# Fitting a Minibinder to a Bacterial Methyltransferase

A tryptophan on one of the target's helices offers its broad ring to a site dotted with prolines and arginines. The target is a bacterial SAM-dependent methyltransferase, and its partner is a 92-residue minibinder.

Target sequence: MSNRVEPLNFSDEARWTALAASYERWAEPLTAGFARAALSLAGGIGHGERVLDVAAGTGALALAAAEAGARVLATDISRGMAARLGERLQPFAGSEARVMDGQALEVEDATFDVSCSVFGVMMFPDWRRGMAELVRATRPGGRVIVATWSSPEGAGPAPLFLQAYRRTFPEAPIQPPPQGMTVLCSPEGLKAEMLGAGCGEVAVHAVDGAWGGASVDQVMADLDEILRFMHLYVALDGDGRARLRGPMRAAIASFAEPGGAVRVPVTANIAIGRKPR

Starting binder: MTLKEFLELAKKILEMFEELFENNTEENGRKLLNGVEELLKHKEFMSEFVYEAMKEAYEIIKENLDEEGKVEEMDVKEGHMALYMHAHGMFF

In silico complex, binder last:
Amino acid sequence: MSNRVEPLNFSDEARWTALAASYERWAEPLTAGFARAALSLAGGIGHGERVLDVAAGTGALALAAAEAGARVLATDISRGMAARLGERLQPFAGSEARVMDGQALEVEDATFDVSCSVFGVMMFPDWRRGMAELVRATRPGGRVIVATWSSPEGAGPAPLFLQAYRRTFPEAPIQPPPQGMTVLCSPEGLKAEMLGAGCGEVAVHAVDGAWGGASVDQVMADLDEILRFMHLYVALDGDGRARLRGPMRAAIASFAEPGGAVRVPVTANIAIGRKPR
Amino acid sequence: MTLKEFLELAKKILEMFEELFENNTEENGRKLLNGVEELLKHKEFMSEFVYEAMKEAYEIIKENLDEEGKVEEMDVKEGHMALYMHAHGMFF
Repeated sequence: MSNRVEPLNFSDEARWTALAASYERWAEPLTAGFARAALSLAGGIGHGERVLDVAAGTGALALAAAEAGARVLATDISRGMAARLGERLQPFAGSEARVMDGQALEVEDATFDVSCSVFGVMMFPDWRRGMAELVRATRPGGRVIVATWSSPEGAGPAPLFLQAYRRTFPEAPIQPPPQGMTVLCSPEGLKAEMLGAGCGEVAVHAVDGAWGGASVDQVMADLDEILRFMHLYVALDGDGRARLRGPMRAAIASFAEPGGAVRVPVTANIAIGRKPR
Repeated sequence: MTLKEFLELAKKILEMFEELFENNTEENGRKLLNGVEELLKHKEFMSEFVYEAMKEAYEIIKENLDEEGKVEEMDVKEGHMALYMHAHGMFF
């Protein structure tokens, strides 16, 4: 009903396509690698298994699961993300996208063989309720997959930006990260919270990846696009952005490899839980 | 308006969302509508995602209240989530 994906109007569709493309260009290569690792660590997805992907974004995990033959219900609270996700799931019969609040899912108890949130639930205001919903939706004996960043400052360009920003504007206010990110960024916290939500067994794996680009110059040329979702960057005027560029370039250059490519190390915690029978 | 003042405003509006979810009255809906209207005057402090989500939330709240006399909570959850992430620093 109200959580069904509805077509966007002409104006909204064009704007949303551009925003989604930026995310798919600069974030998804990193998150897709971790999504594939998560499915592998869970023992793979059997053909025809029912998979719930909560806070699916543009579909890194949902698409990987659907390609493996799963029946995926992918959800996101963002109407635009869900619309893009629905477009990408079109080739996969039995898979679909829906608009849902991950803190109050409109799904029946114990419906899914696997329920997942990859870099999603840690961002929720009520992240414990989000965790509980993943477990509730999972059938007895099913799997629960949660992936989180290993730092409360996030991953990839975000920590580099925050370092450069603090150096450039040492007296500017910076808000703390979401509490869920702070708690769930540690393997111990993630495990404890999944057990508390009703998982009977939890294994947490540290998985390494990297964010980057072809060169320091490329990353710097695309900086506006890369940082368009960072509110502290958006709030800077032209003078502020100009002052930031030196410190930002230095931060990015510290991760330049001999061949010129930029590789910023990233570690994710990938937790695989089992709902008791 | 300064960034600090904007962030303080954003926190107040998050409280208005939460009050509405706890006690969904026309009075709390109007309070939230007015808060979101004030926030929208300060586009320079918001990413495209947050600004568009708040603009949509404004229109939905206004329409719900005009049609009688309660906000459809599910319809504004995206705006709440977007502002929450903004107020706490959105990270990759």

Nothing here is measured: structures and outcomes alike are computed. Every edit is made to the binder, always on the running best, which at first is the starting design.

## 1. Phe45 to Asn and Phe49 to Met

Problem: What do Phe45 to Asn and Phe49 to Met do to the interaction?

Solution: They are predicted to loosen it. Loop residue Phe45 rests on target Ala235, while Phe49, in helix 3, meets target Trp16, Leu19 and Phe229. The variant cannot be placed reliably. Lost aromatic packing is a plausible cause, though neither edit is isolated.

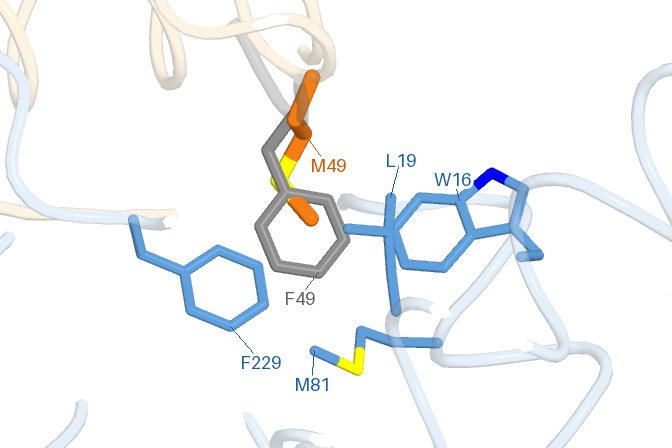
Phe49 to Met near target Trp16, Leu19 and Phe229, with the old side chain gray, the new one orange and target residues blue. Here and below, any dashes link polar atoms that lie close in one sampled model; the text counts only contacts that most of the models share.

## 2. Phe92 to Gln

Problem: Could Phe92 to Gln weaken the interaction?

Solution: Yes, weaker binding is predicted. The binder's last residue lies against target Ala27, Ala155 and Pro157, with a backbone hydrogen bond to target Trp149. Glutamine's placement is uncertain, but its polar amide probably suits this nonpolar patch poorly.

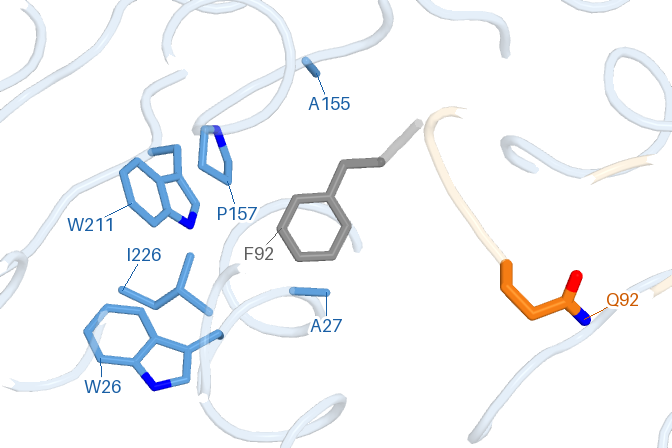
Phe92 to Gln, overlaid on the earlier pose, near target Ala27, Ala155 and Pro157.

## 3. Glu52 to Gln and Glu78 to Lys

Problem: Would we regret ordering Glu52 to Gln with Glu78 to Lys?

Solution: Probably; predicted binding gets worse. Glu52, in helix 3, forms a salt bridge with target Arg15. Glu78, in helix 4, touches target Ile77 and hydrogen-bonds to target Ser78 and the Arg79 backbone. No dependable pose emerges, but both edits remove negative charge near arginines, so either could hurt.

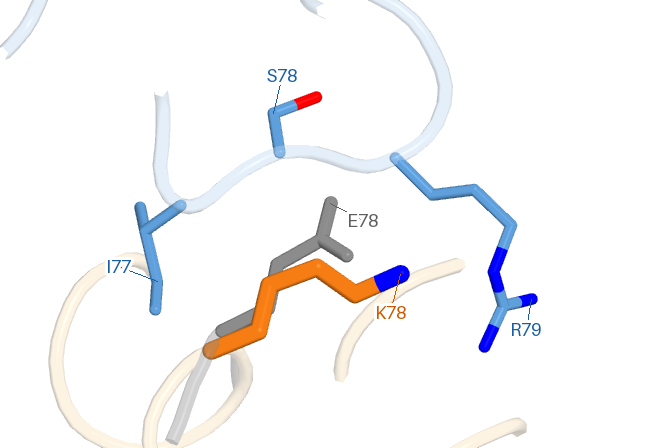
Glu78 to Lys beside target Ile77, Ser78 and Arg79.

## 4. Leu3 to Phe

Problem: Does the Leu3 to Phe design outperform the running best?

Solution: No, it is predicted to underperform. Leu3, in helix 1, leans on target Pro173. A larger, rigid ring may fit less easily, though without a trustworthy pose the cause stays open.

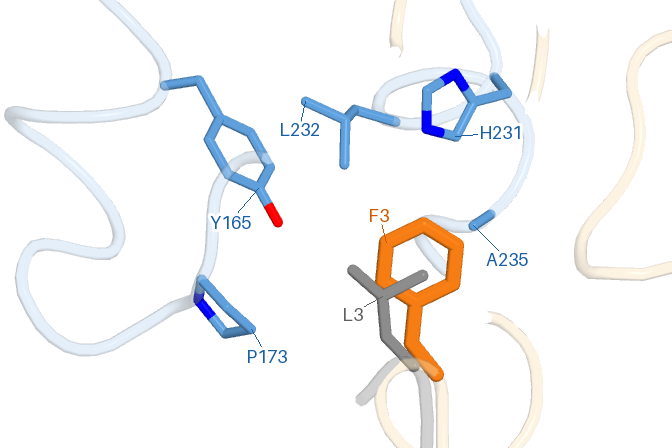
Leu3 to Phe near target Tyr165, Pro173 and Leu232.

## 5. Glu78 to Val

Problem: Should Glu78 to Val be avoided?

Solution: Yes, computed binding drops. The new geometry is unresolved, but a valine side chain cannot make glutamate's hydrogen bonds to target Ser78 and Arg79. Lysine cannot accept such bonds either, suggesting that this target loop prefers an acceptor.

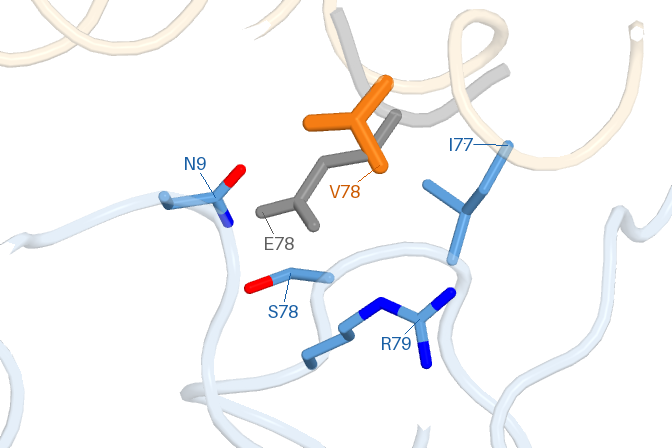
Glu78 to Val beside target Ile77, Ser78 and Arg79.

## 6. Met74 to Phe

Problem: What does Met74 to Phe do to the interaction?

Solution: It tightens the modelled interaction. In helix 4, Met74 contacts target Val99 and Met100. Phenylalanine keeps both and reaches target Met1, although binder Phe92 loses touch with target Pro157. The ring probably covers this hydrophobic surface more fully. This design becomes the running best.

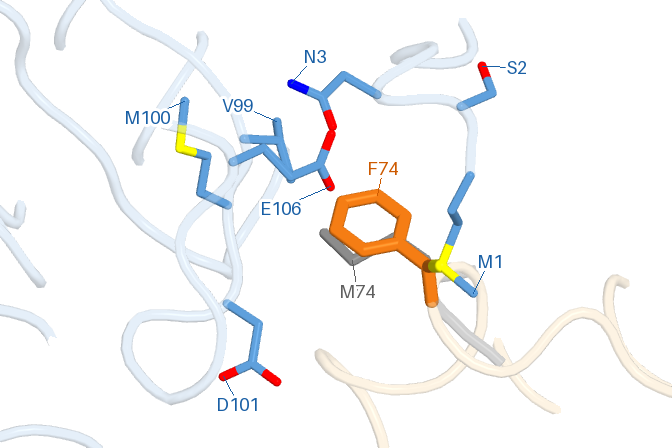
Met74 to Phe near target Met1, Val99 and Met100.

## 7. Ser47 to Thr and Lys77 to Leu

Problem: Could Ser47 to Thr with Lys77 to Leu weaken the interaction?

Solution: Yes, the predicted loss is large. Loop residue Ser47 only grazes target Arg228 and Val234. Lys77, in helix 4, lies against target Ile77 and forms a salt bridge with target Asp101. Leucine forfeits that charge pair and threonine adds a branch, but the variant has no reliable pose, and neither edit can be singled out.

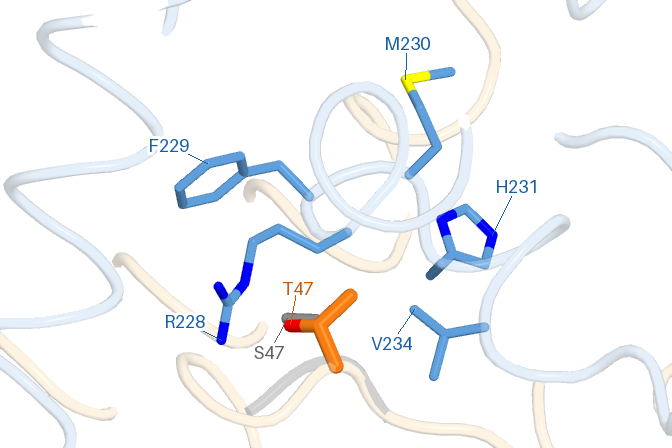
Ser47 to Thr, overlaid on the earlier pose, near target Arg228, Phe229 and Val234.

## 8. Tyr84 to Glu

Problem: Is Tyr84 to Glu an edit we would regret?

Solution: Probably; predicted binding gets far worse. Tyr84, in helix 4, spans target Phe124, Pro125 and Pro178. Aromatic rings stack well on prolines. Glutamate's position is unclear, but it would presumably bring an unpaired charge to a nonpolar surface.

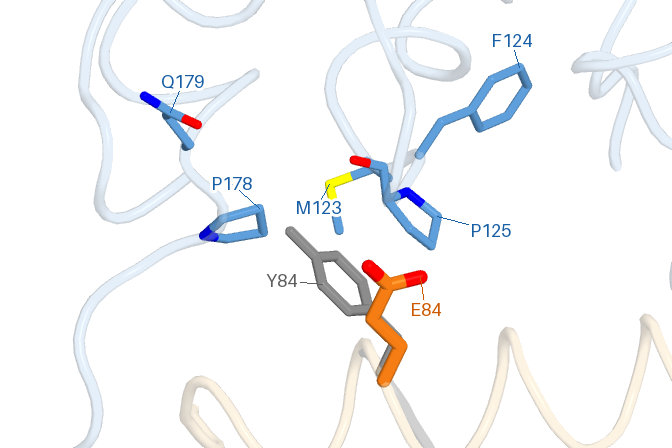
Tyr84 to Glu, overlaid on the earlier pose, near target Phe124, Pro125 and Pro178.

## 9. His88 to Leu

Problem: Is it fair to say that His88 to Leu beats the running best?

Solution: No, it is predicted to bind less well. His88, late in helix 4, sits against target Pro177 and Pro178. The variant cannot be positioned with confidence; perhaps branched leucine matches these prolines less well than a flat, polar ring.

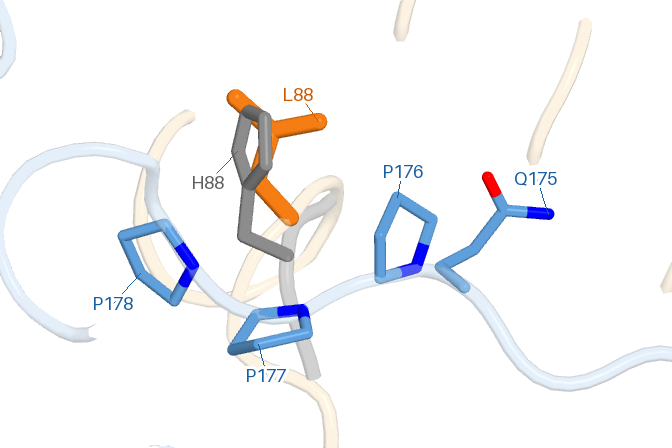
His88 to Leu beside target Pro176, Pro177 and Pro178.

## 10. Phe45 to Trp and Ser47 to Thr

Problem: Should Phe45 to Trp with Ser47 to Thr be avoided?

Solution: Not necessarily; the pair is predicted to be neutral. Tryptophan keeps phenylalanine's contact with target Ala235, and threonine settles against target Phe229 and His231. Threonine is thus tolerable here, at least in this company. Neither edit is carried forward.

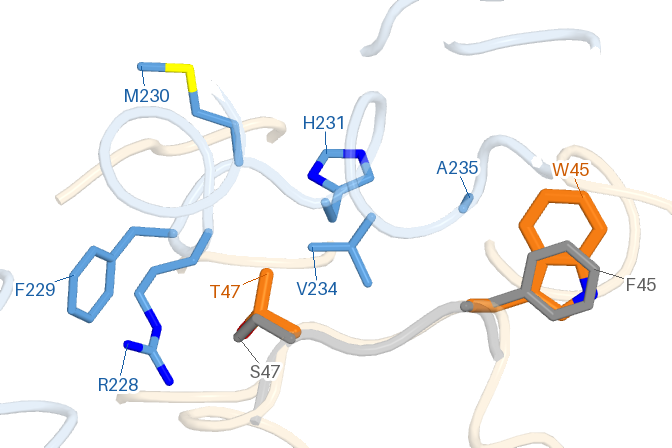
Phe45 to Trp and Ser47 to Thr near target Phe229, His231 and Ala235.

## 11. Ser47 to Lys

Problem: What does Ser47 to Lys do to the interaction?

Solution: It is predicted to loosen it greatly. Small serine just brushes target Arg228 and Val234. Long, positive lysine may crowd that space or repel the arginine, though no credible pose is available to tell us.

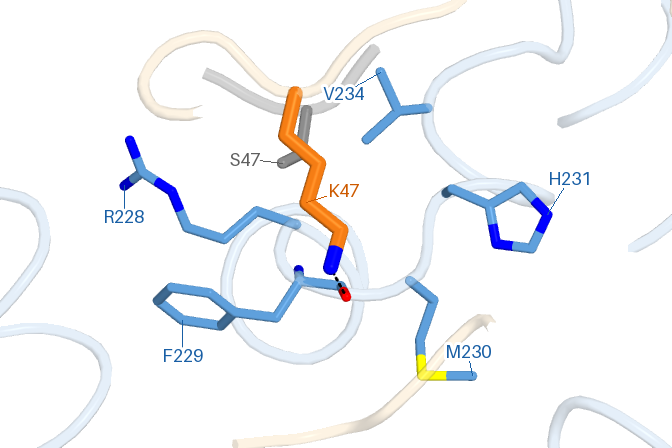
Ser47 to Lys near target Arg228, His231 and Val234.

## 12. Lys77 to Leu and Phe91 to Ile

Problem: Could Lys77 to Leu with Phe91 to Ile weaken the interaction?

Solution: Unlikely; binding is expected to stay similar. Leucine loses the salt bridge but still touches target Ile77 and Asp101. In the binder's tail, Phe91 rests on target Phe229, whereas isoleucine only skims target Met230. The running best stands. Both edits of design 7 are now tolerated in other pairings, and the contacts do not explain their joint loss.

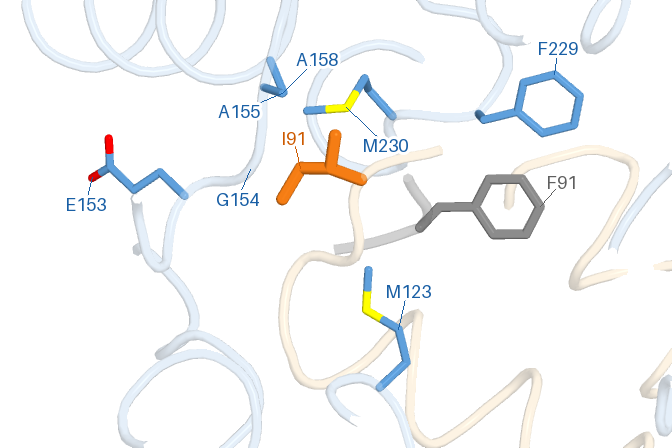
Phe91 to Ile near target Ala158, Phe229 and Met230.

## 13. Glu44 to Tyr

Problem: Would we regret ordering Glu44 to Tyr?

Solution: Not really; predicted binding is about the same. Loop residue Glu44 hardly reaches target Val234 and Ala235. Tyrosine lies against target Ala235 and Asp237 and hydrogen-bonds to their backbones, while binder Phe92 regains target Pro157. The added contacts bring no clear benefit, and the edit is not kept.

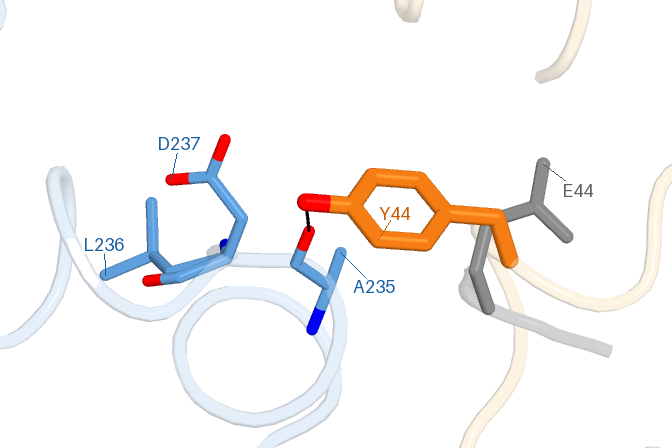
Glu44 to Tyr beside target Ala235, Leu236 and Asp237.

## 14. His88 to Met

Problem: Does the His88 to Met design outperform the running best?

Solution: No, its computed binding falls far short. Flexible methionine replaces the ring on target Pro177 and Pro178, leaving the pose uncertain. Together with the leucine result, this suggests that hydrophobic bulk cannot stand in for histidine's shape or polarity.

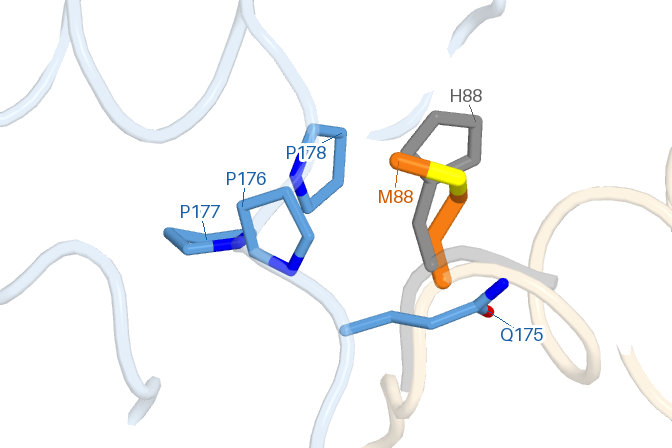
His88 to Met beside target Pro176, Pro177 and Pro178.

## 15. Ala87 to Tyr

Problem: Should Ala87 to Tyr be avoided?

Solution: No, it boosts predicted binding. Ala87, in helix 4, scarcely reaches target Gln175. Tyrosine spans the gap to pack and hydrogen-bond there, which plausibly explains the gain. Elsewhere, binder Phe49, Phe74 and Phe92 pick up target Leu19, Arg4 and Pro157, respectively, while binder Glu56 loses its packing against target Arg79. Tyr87 joins Phe74 in the running best.

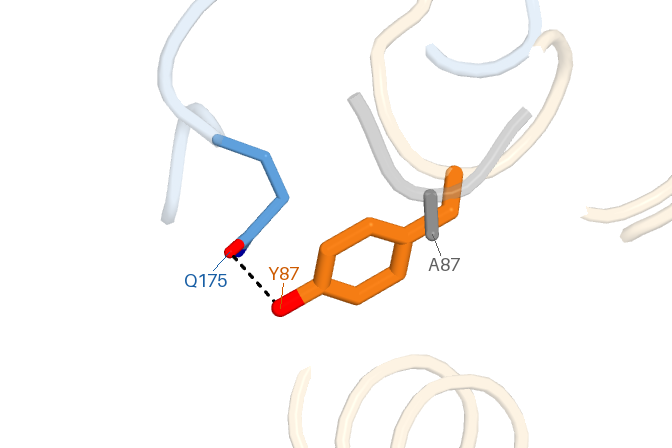
Ala87 to Tyr beside target Gln175.

## 16. Lys4 to Glu and Met81 to Tyr

Problem: What do Lys4 to Glu and Met81 to Tyr do to the interaction?

Solution: They are predicted to tighten it. Position 4, in helix 1, only grazes target Pro173 before and after. In helix 4, Tyr81 keeps methionine's contacts with target Ile77, Phe124 and Pro125, adds packing against target Gln103, and hydrogen-bonds to both Gln103 and nearby Asp101. Binder Leu3 and Glu78 lose their packing against target Pro173 and Ile77, respectively. The contacts point toward tyrosine, but no design separates the edits. Both are kept.

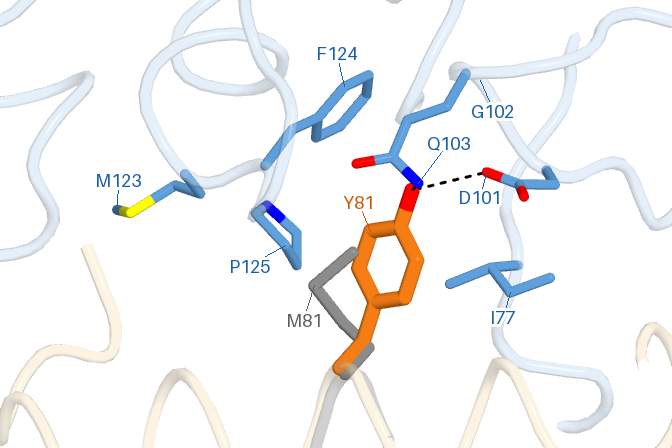
Met81 to Tyr among target Ile77, Asp101, Gln103, Phe124 and Pro125.

## What this target wants

The best design carries Lys4 to Glu, Met74 to Phe, Met81 to Tyr and Ala87 to Tyr. It is predicted to bind far better than the start, with a confidently modelled interface.

Final binder: MTLEEFLELAKKILEMFEELFENNTEENGRKLLNGVEELLKHKEFMSEFVYEAMKEAYEIIKENLDEEGKVEEFDVKEGHYALYMHYHGMFF

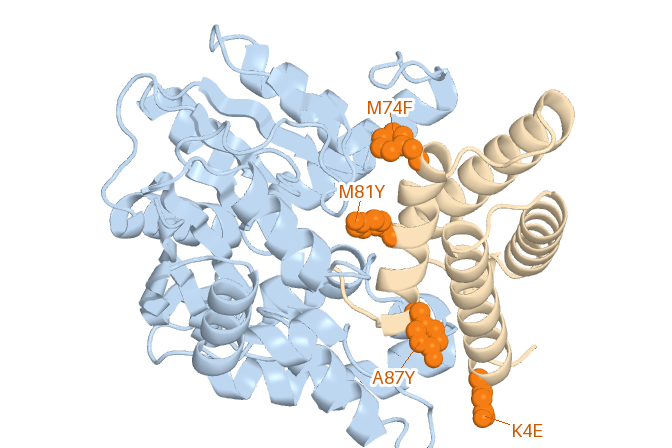
The final complex, with the target pale blue, the binder pale orange and side chains that differ from the start as orange spheres.

The predictions favor a binder whose helix 4 presents rings: Phe74 against target Val99 and Met100, and Tyr84 and His88 against the target's prolines. Where packing and hydrogen bonding are both available, they favor tyrosine, at binder position 87 and probably 81. They also favor keeping the binder's hydrogen-bond acceptor Glu78, its terminal Phe92 and, on evidence from paired edits, aromatics at 45 and 49, the latter facing target Trp16.

They argue against binder edits that put polar or charged side chains in place of the rings at 84 and 92, leucine or methionine at 88, valine at 78, phenylalanine at 3, or lysine at 47, where a small, neutral residue appears to suit the target.